# Fitting a helical minibinder to a polyketide cyclase

A tyrosine on a strand marks one end of the binding site on this target, a polyketide cyclase from an Acidimicrobiaceae bacterium. From there the surface runs past a proline-bearing loop to a helix whose largely nonpolar face gives way to acidic residues.

Target sequence: MTEFATMPTPASRSELESTFFEFARRANEAAQTGDWSDWSDMFTDDAHYVEPTYGDFTGRDAIYDWMSKTMASSPGSEMVAFPVHWHIIDQDQGVVVARFGNRLADPGDGSIHEPWNLAILKWGGDGQWASEEDVYDAGLFARTIASWSTIRDELR

Starting minibinder, 64 residues: MEDWTSQDLLERFFELFFEYLRAENQGDKEEMEKVKKEMIEVLEEAEKRGFERVVRIIKSYLGI

The binder's helix 1 lays L10, F14 and F18 against the target helix and brings L21 and N25 to that tyrosine, target Y54. Helix 3 of the binder meets target D153 and E154 and reaches to target S74.

All structures and binding effects here are computed, and it would take experiments to confirm them. Each design makes replacements in the baseline, the best binder so far, and is compared with it.

## The contact faces of helices 1 and 3

The first design combines E to D at position 11 with E to L at position 15, and computed binding goes down sharply. In the baseline, binder E11 rests against target R143, while binder E15 only grazes target A142. Aspartate shortens the reach of one acid and leucine removes the other, but the model cannot place this variant reliably, and the effects cannot be separated.

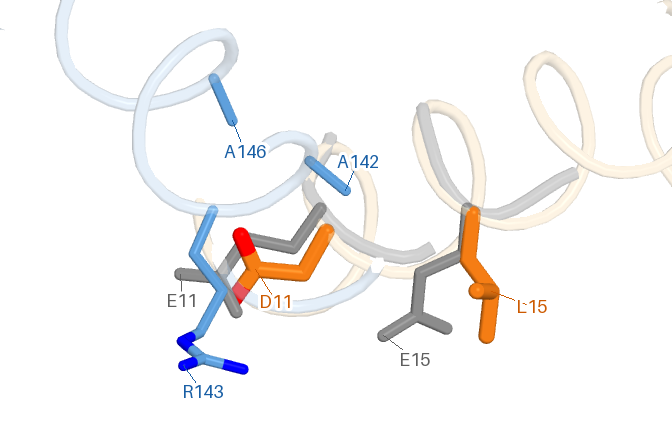
E to D at position 11 and E to L at position 15 are overlaid on the baseline pose, with old side chains gray, new ones orange, and target A142, R143 and A146 blue. The close-ups each come from a single predicted structure, whose polar contacts are dashed; the text follows the consensus of the predictions, so the two can differ.

With L to W at position 10 and R to V at position 22, predicted affinity is far lower. Binder L10 normally sits on target A146, and binder R22 hydrogen bonds to the backbone of target P52 while leaning on target T53. No dependable complex emerges. Tryptophan may crowd the helix, and valine's side chain cannot donate that hydrogen bond, so either could contribute.

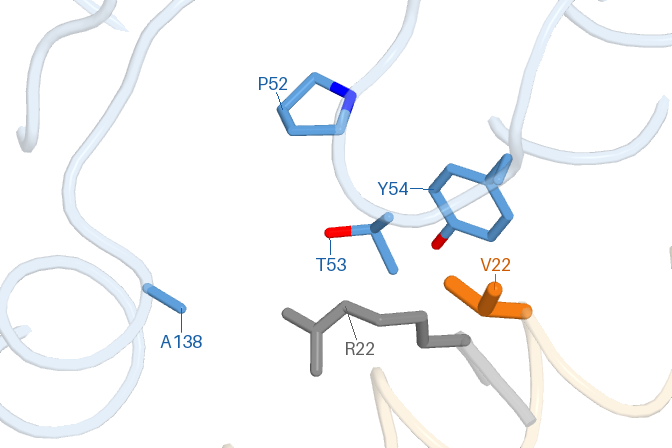
R to V at position 22 is shown beside target P52, T53 and Y54.

Pairing F to H at position 18 with R to L at position 56 makes the design much less likely to bind, by the model. Binder F18 nestles among target P75, F141, A142 and I145, and binder R56 forms a salt bridge with target D153. The new arrangement is uncertain, but a polar ring in a nonpolar patch and a missing positive charge are both plausible costs.

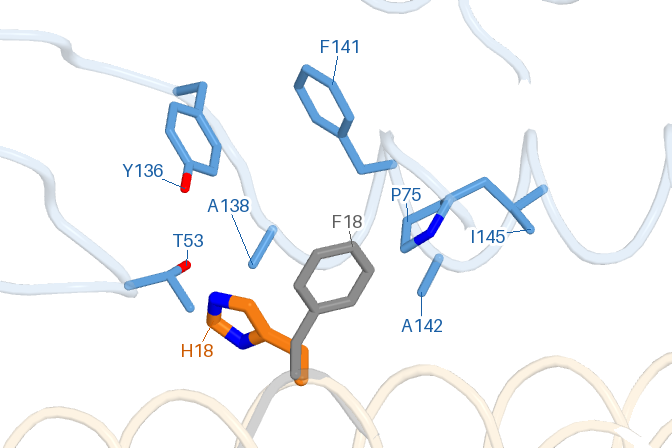
F to H at position 18 is overlaid on the baseline pose among target P75, F141, A142 and I145.

For I to Q at position 57, the predicted effect is negative. The isoleucine, on binder helix 3, lies against target S149 and D153, whereas the glutamine design has no reliable placement. Although those target residues are polar, a compact nonpolar side chain seems to fit against them better than a flexible amide.

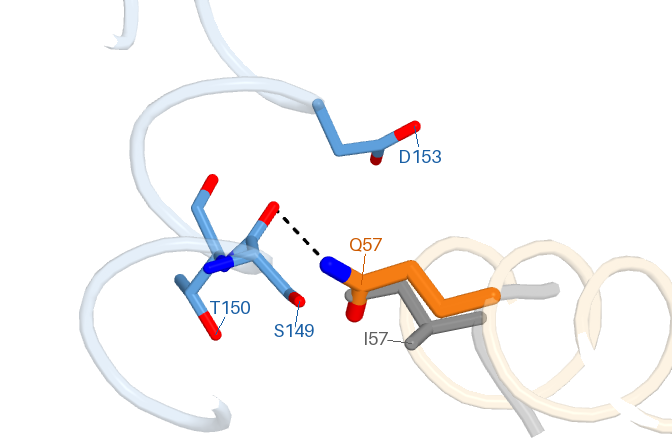
I to Q at position 57 appears with target S149, T150 and D153.

The replacement N to L at position 25 is expected to give a much weaker binder. Binder N25 touches target Y54 and hydrogen bonds to its backbone. Leucine is similar in size but has no polar group, and the complex becomes uncertain. This particular baseline may depend on the hydrogen bond to locate the far end of helix 1.

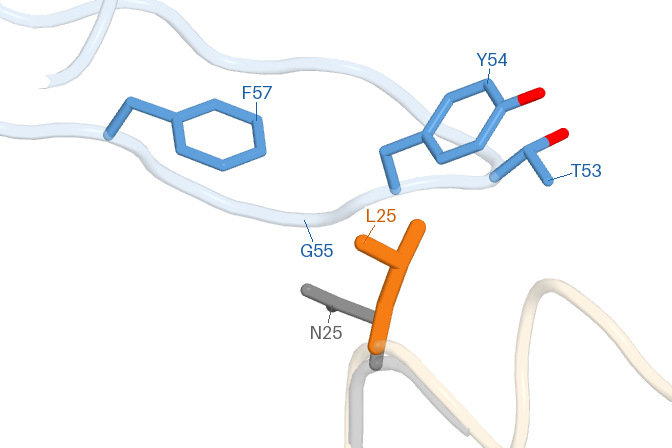
N to L at position 25 is superimposed on the baseline pose near target Y54, G55 and F57.

When L to W at position 10 accompanies N to M at position 25, computed binding falls steeply. The replacements disturb the contacts with target A146 and Y54, at opposite ends of binder helix 1. Methionine also lacks asparagine's amide, but with no trustworthy structure and the bulky tryptophan present, the cause remains open.

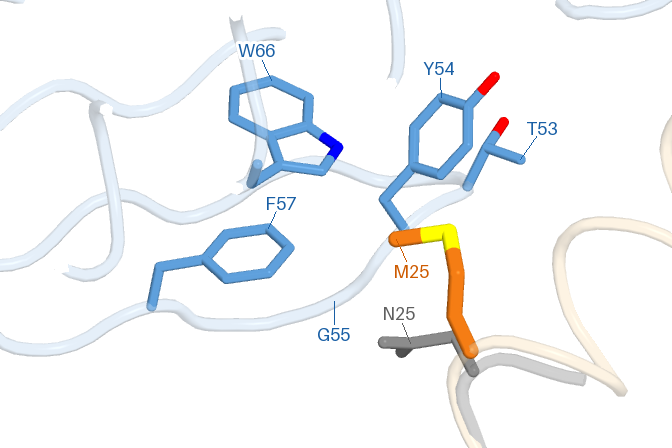
N to M at position 25 is laid onto the baseline pose beside target Y54, F57 and W66.

Next comes E to D at position 24, and predicted affinity is much higher. Binder E24 has no lasting contact with the target, whereas D24 forms a salt bridge with target K69. Elsewhere, binder N25 gains contact with target F57, and binder Y61 gains a hydrogen bond to target S74. Since the charge is unchanged, the benefit probably comes from geometry, with the shorter side chain holding its carboxylate where the lysine can meet it. This design becomes the baseline.

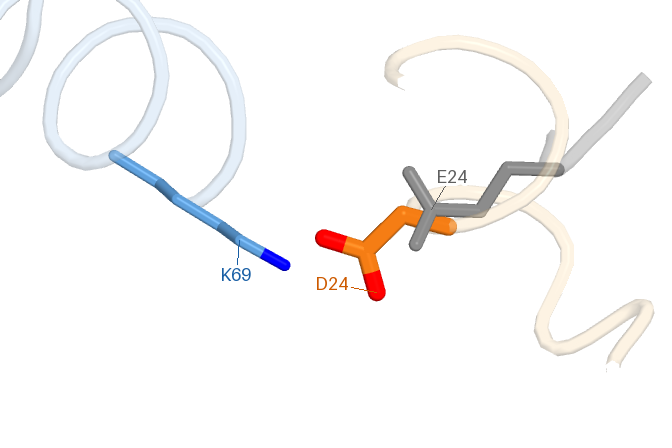
E to D at position 24 is shown with target K69.

## Along the target helix and its flanks

A design carrying E to D at position 11 and F to W at position 14 is far less likely to bind, by the model. Binder F14 covers target A142, I145, A146 and S149, next to where binder E11 meets target R143. Such small target side chains let a ring approach closely and may leave little room for an indole. The variant has no convincing pose, however, and the aspartate could share the blame.

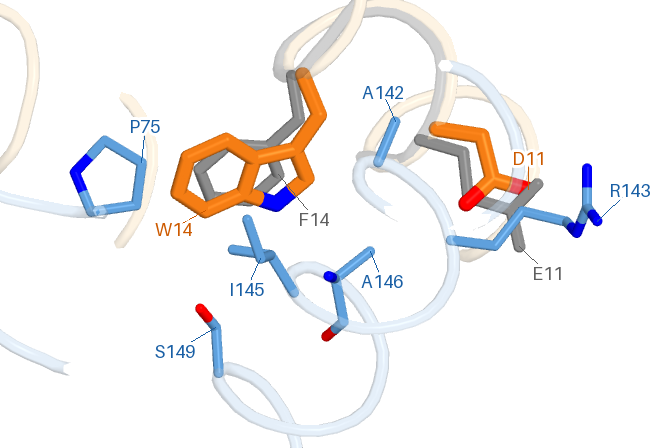
F to W at position 14 and E to D at position 11 are overlaid on the baseline pose against target A142, R143, I145 and A146.

With R to M at position 53, computed binding goes down. Methionine keeps the arginine's packing against target T150, D153 and E154 but gives up the salt bridges to the acids, and binder N25 loses touch with target F57. Because the local packing survives, the comparison suggests that the charge itself is useful.

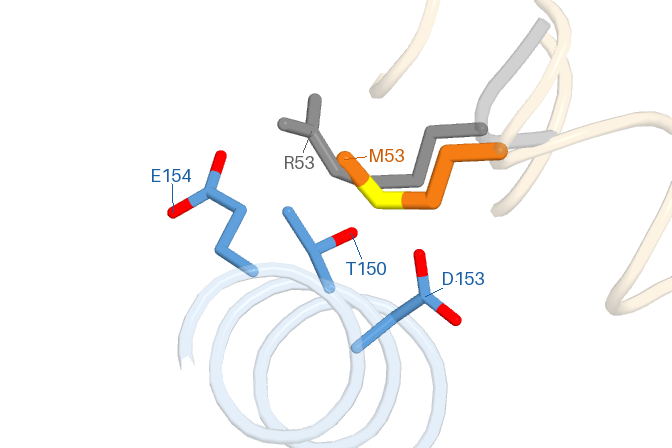
R to M at position 53 is drawn with target T150, D153 and E154.

The predicted effect of E to D at position 11 together with F to K at position 14 is strongly negative. Lysine would put a charge where the binder's phenyl ring covers target A142, I145 and A146, and burying an unpaired charge is generally costly. That reading is tentative, since the model finds no firm placement and the contact with target R143 is altered too.

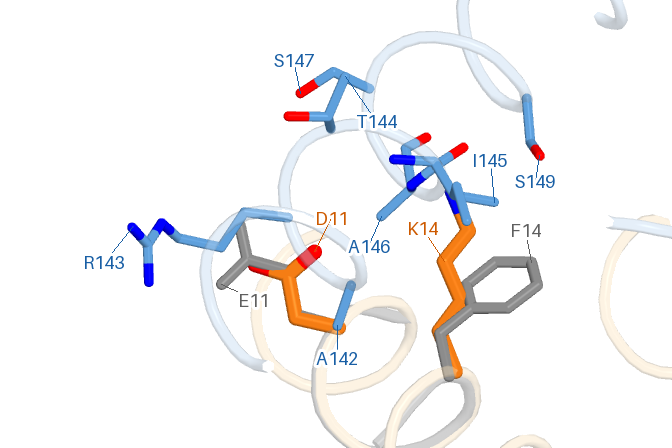
F to K at position 14 and E to D at position 11 are laid onto the baseline pose by target A142, R143, I145 and A146.

Combining N to F at position 25 with Y to A at position 61 lowers predicted affinity. Binder F25 touches target Y54, F57 and now W66, but lacks the hydrogen bond to the Y54 backbone. Binder A61 loses the tyrosine's packing and hydrogen bond with target S74, and the bridge from binder D24 to target K69 disappears. Wider aromatic contact apparently fails to repay these losses.

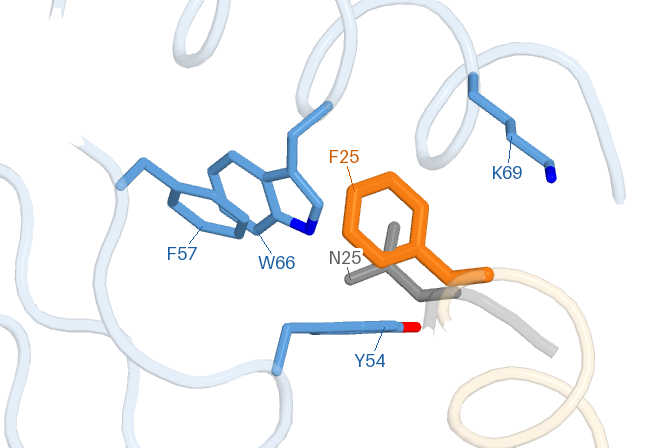
N to F at position 25 appears among target Y54, F57, W66 and K69.

After I to S at position 57, the design is expected to be a far weaker binder. Serine removes most of the carbon surface that meets target S149 and D153, and the binding geometry is left unresolved. Taken with the glutamine result, this suggests that the position needs nonpolar bulk.

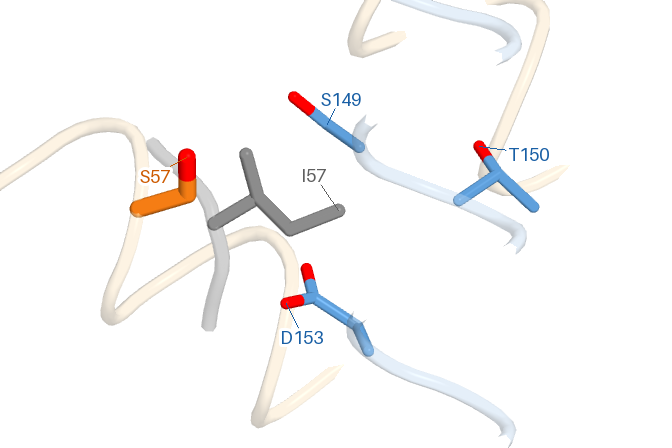
I to S at position 57 is shown against target S149, T150 and D153.

The pair M to L at position 1 and R to T at position 53 sends computed binding a long way down. Neither residue at binder position 1, in a loop, holds on to the target. Binder T53 hydrogen bonds to target D153 but loses the arginine's salt bridges and packing. Binder Q7 also loses its hydrogen bond to target T150, binder D24 its bridge to target K69, and binder N25 its contact with target F57. Such scattered losses suggest that the whole binder shifts, more plausibly because of position 53.

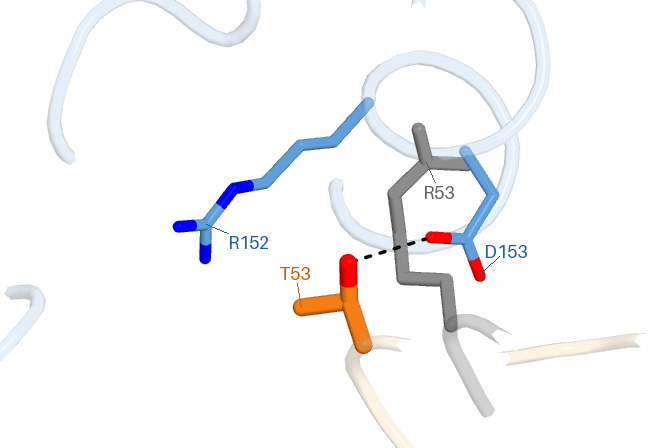
R to T at position 53 is shown near target R152 and D153, with the old binder laid onto the new pose.

For R to M at position 56, predicted affinity is much lower. Methionine preserves a long side chain but cannot form the arginine's salt bridge with target D153, and no clear complex results. As this replacement stands alone, it supports the idea that the charge pair helps anchor binder helix 3.

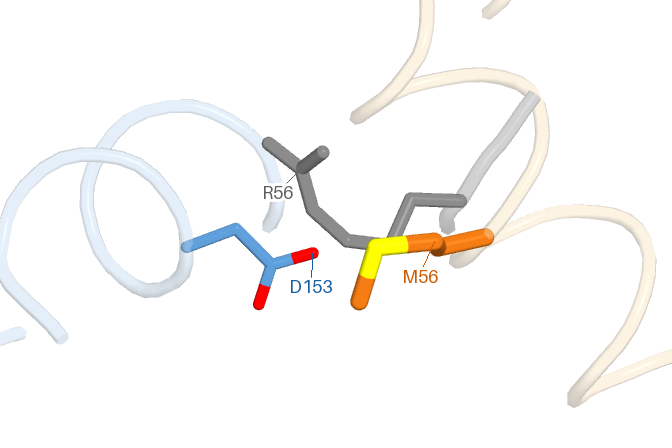
R to M at position 56 is drawn beside target D153.

## Helix 1, from the alanine patch to the aromatic residues

On its own, E to L at position 15 raises computed binding greatly. Where the glutamate only brushes target A142, leucine settles against target A138 and A142. Binder E11 adds contact with target A142 and a salt bridge to target R143, although binder N25 loses its hydrogen bond to the target Y54 backbone. Alanine methyl groups probably suit leucine better than a carboxylate. L15 joins D24 in the baseline. The result casts suspicion on the aspartate at position 11 in the first design, though that design also lacked D24.

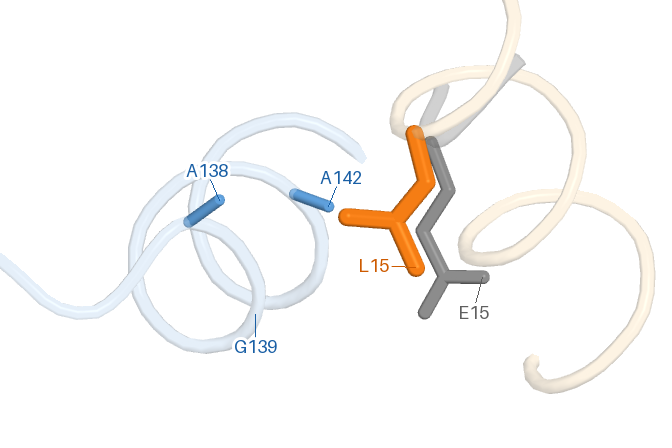
E to L at position 15 appears with target A138, G139 and A142.

With E to V at position 11, predicted affinity is essentially unchanged. Valine still touches target R143 but gives up the salt bridge and the contact with target A142, while binder N25 regains its hydrogen bond to target Y54. These changes may offset each other, or the bridge may be worth little. The baseline keeps E11.

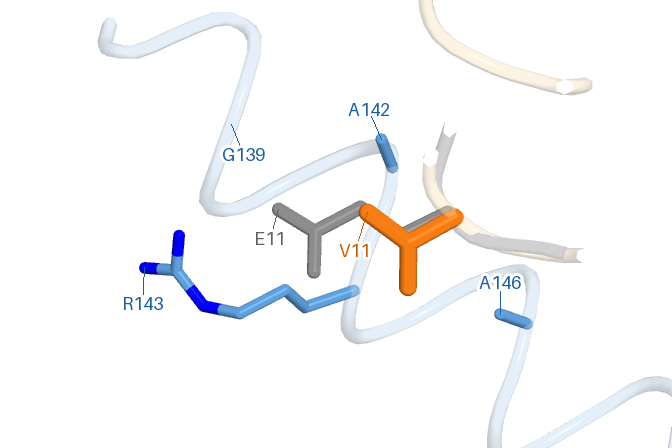
E to V at position 11 is shown near target A142, R143 and A146.

The replacement E to A at position 11 leaves the design about as likely to bind, by the model. Alanine too retains only the contact with target R143, this time with no gain elsewhere. The salt bridge therefore seems dispensable, as surface charge pairs competing with water often are, and the contacts do not explain why aspartate might do harm here. The baseline stays the same.

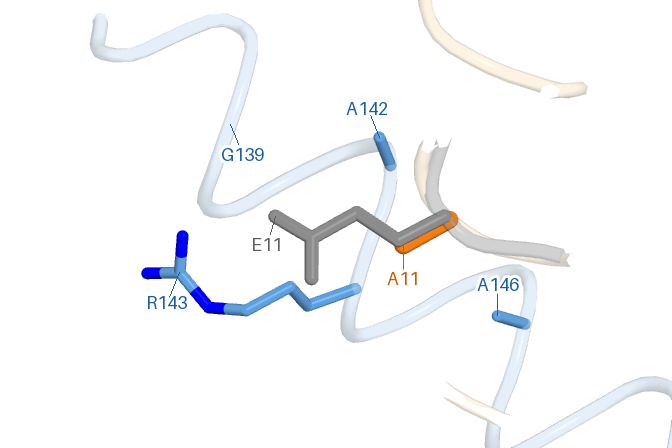
E to A at position 11 is drawn with target A142, R143 and A146.

Together, F to L at position 17 and D to N at position 24 have a negative predicted effect. Binder F17 rests on target P75, which leucine scarcely reaches. Binder N24 resembles aspartate in shape but is neutral, and the bridge to target K69 vanishes. Either loss could explain the decline, which occurs even though binder N25 recovers its hydrogen bond to target Y54.

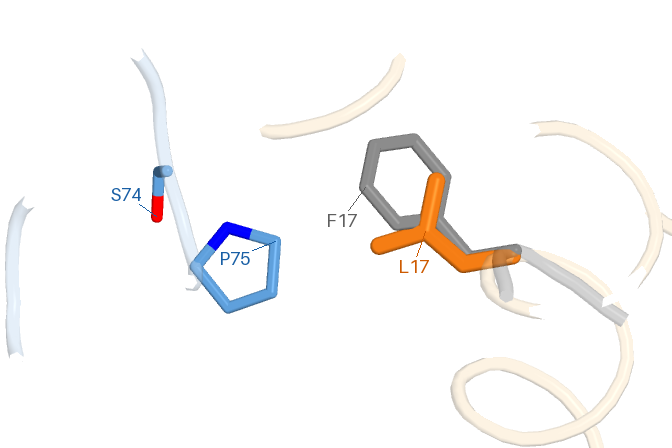
F to L at position 17 is shown beside target S74 and P75.

A design with L to Q at position 21 and N to L at position 25 is expected to be a stronger binder. Binder Q21 keeps contact with target Y54 and adds a hydrogen bond to it. Binder L25 lies against target Y54 and W66, where the asparagine touched target F57, and binder F18 picks up target T53. Both replacements are carried forward.

Leucine at position 25 fares very badly in the starting design, so context matters. In this baseline the asparagine has already lost its hydrogen bond, and glutamine may supply the polar link to target Y54 while leucine covers the rings. Neither replacement can be credited alone.

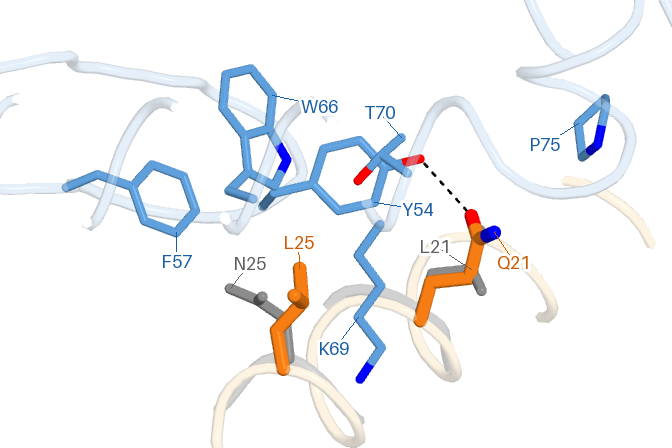
L to Q at position 21 and N to L at position 25 appear with target Y54, F57 and W66.

## The whole interface

This last design is the best overall, with predicted affinity far above the start and a confidently modelled interface. It carries E to L at position 15, L to Q at position 21, E to D at position 24 and N to L at position 25.

Final sequence: MEDWTSQDLLERFFLLFFEYQRADLQGDKEEMEKVKKEMIEVLEEAEKRGFERVVRIIKSYLGI

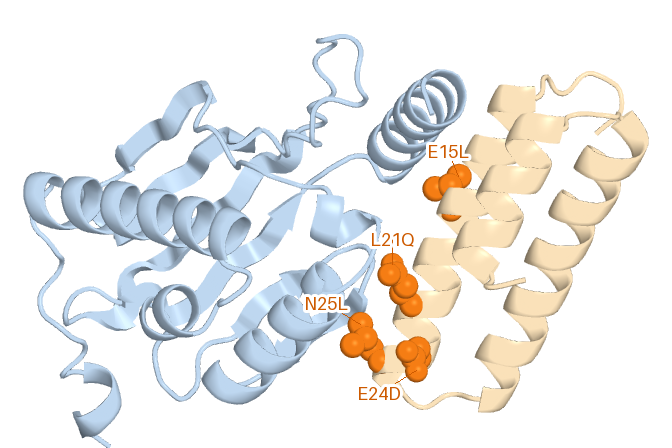
The whole final complex shows the target in pale blue and the binder in pale orange, with side chains that differ from the start as orange spheres.

The predictions favor a nonpolar center on binder helix 1, with L10, F14, L15 and F18 over the target helix from A138 to A146, and F17 against target P75. Of these, only L15 is tested alone. Toward the target's aromatic residues, they favor the short acid D24 facing target K69, and hydrogen-bonding Q21 paired with nonpolar L25 at target Y54 and W66. On binder helix 3, they favor positive charges at positions 53 and 56 for target D153, a branched nonpolar residue at 57 and, less certainly, tyrosine at 61 for target S74. Binder position 11 accepts glutamate, valine or alanine about equally.

The predictions argue against neutralizing binder R53 or R56, making position 57 polar, or replacing N25 without another polar link to target Y54. Designs with tryptophan at 10, aspartate at 11, tryptophan or lysine at 14, histidine at 18, valine at 22 or asparagine at 24 also fare poorly, though each of those warnings rests on paired replacements.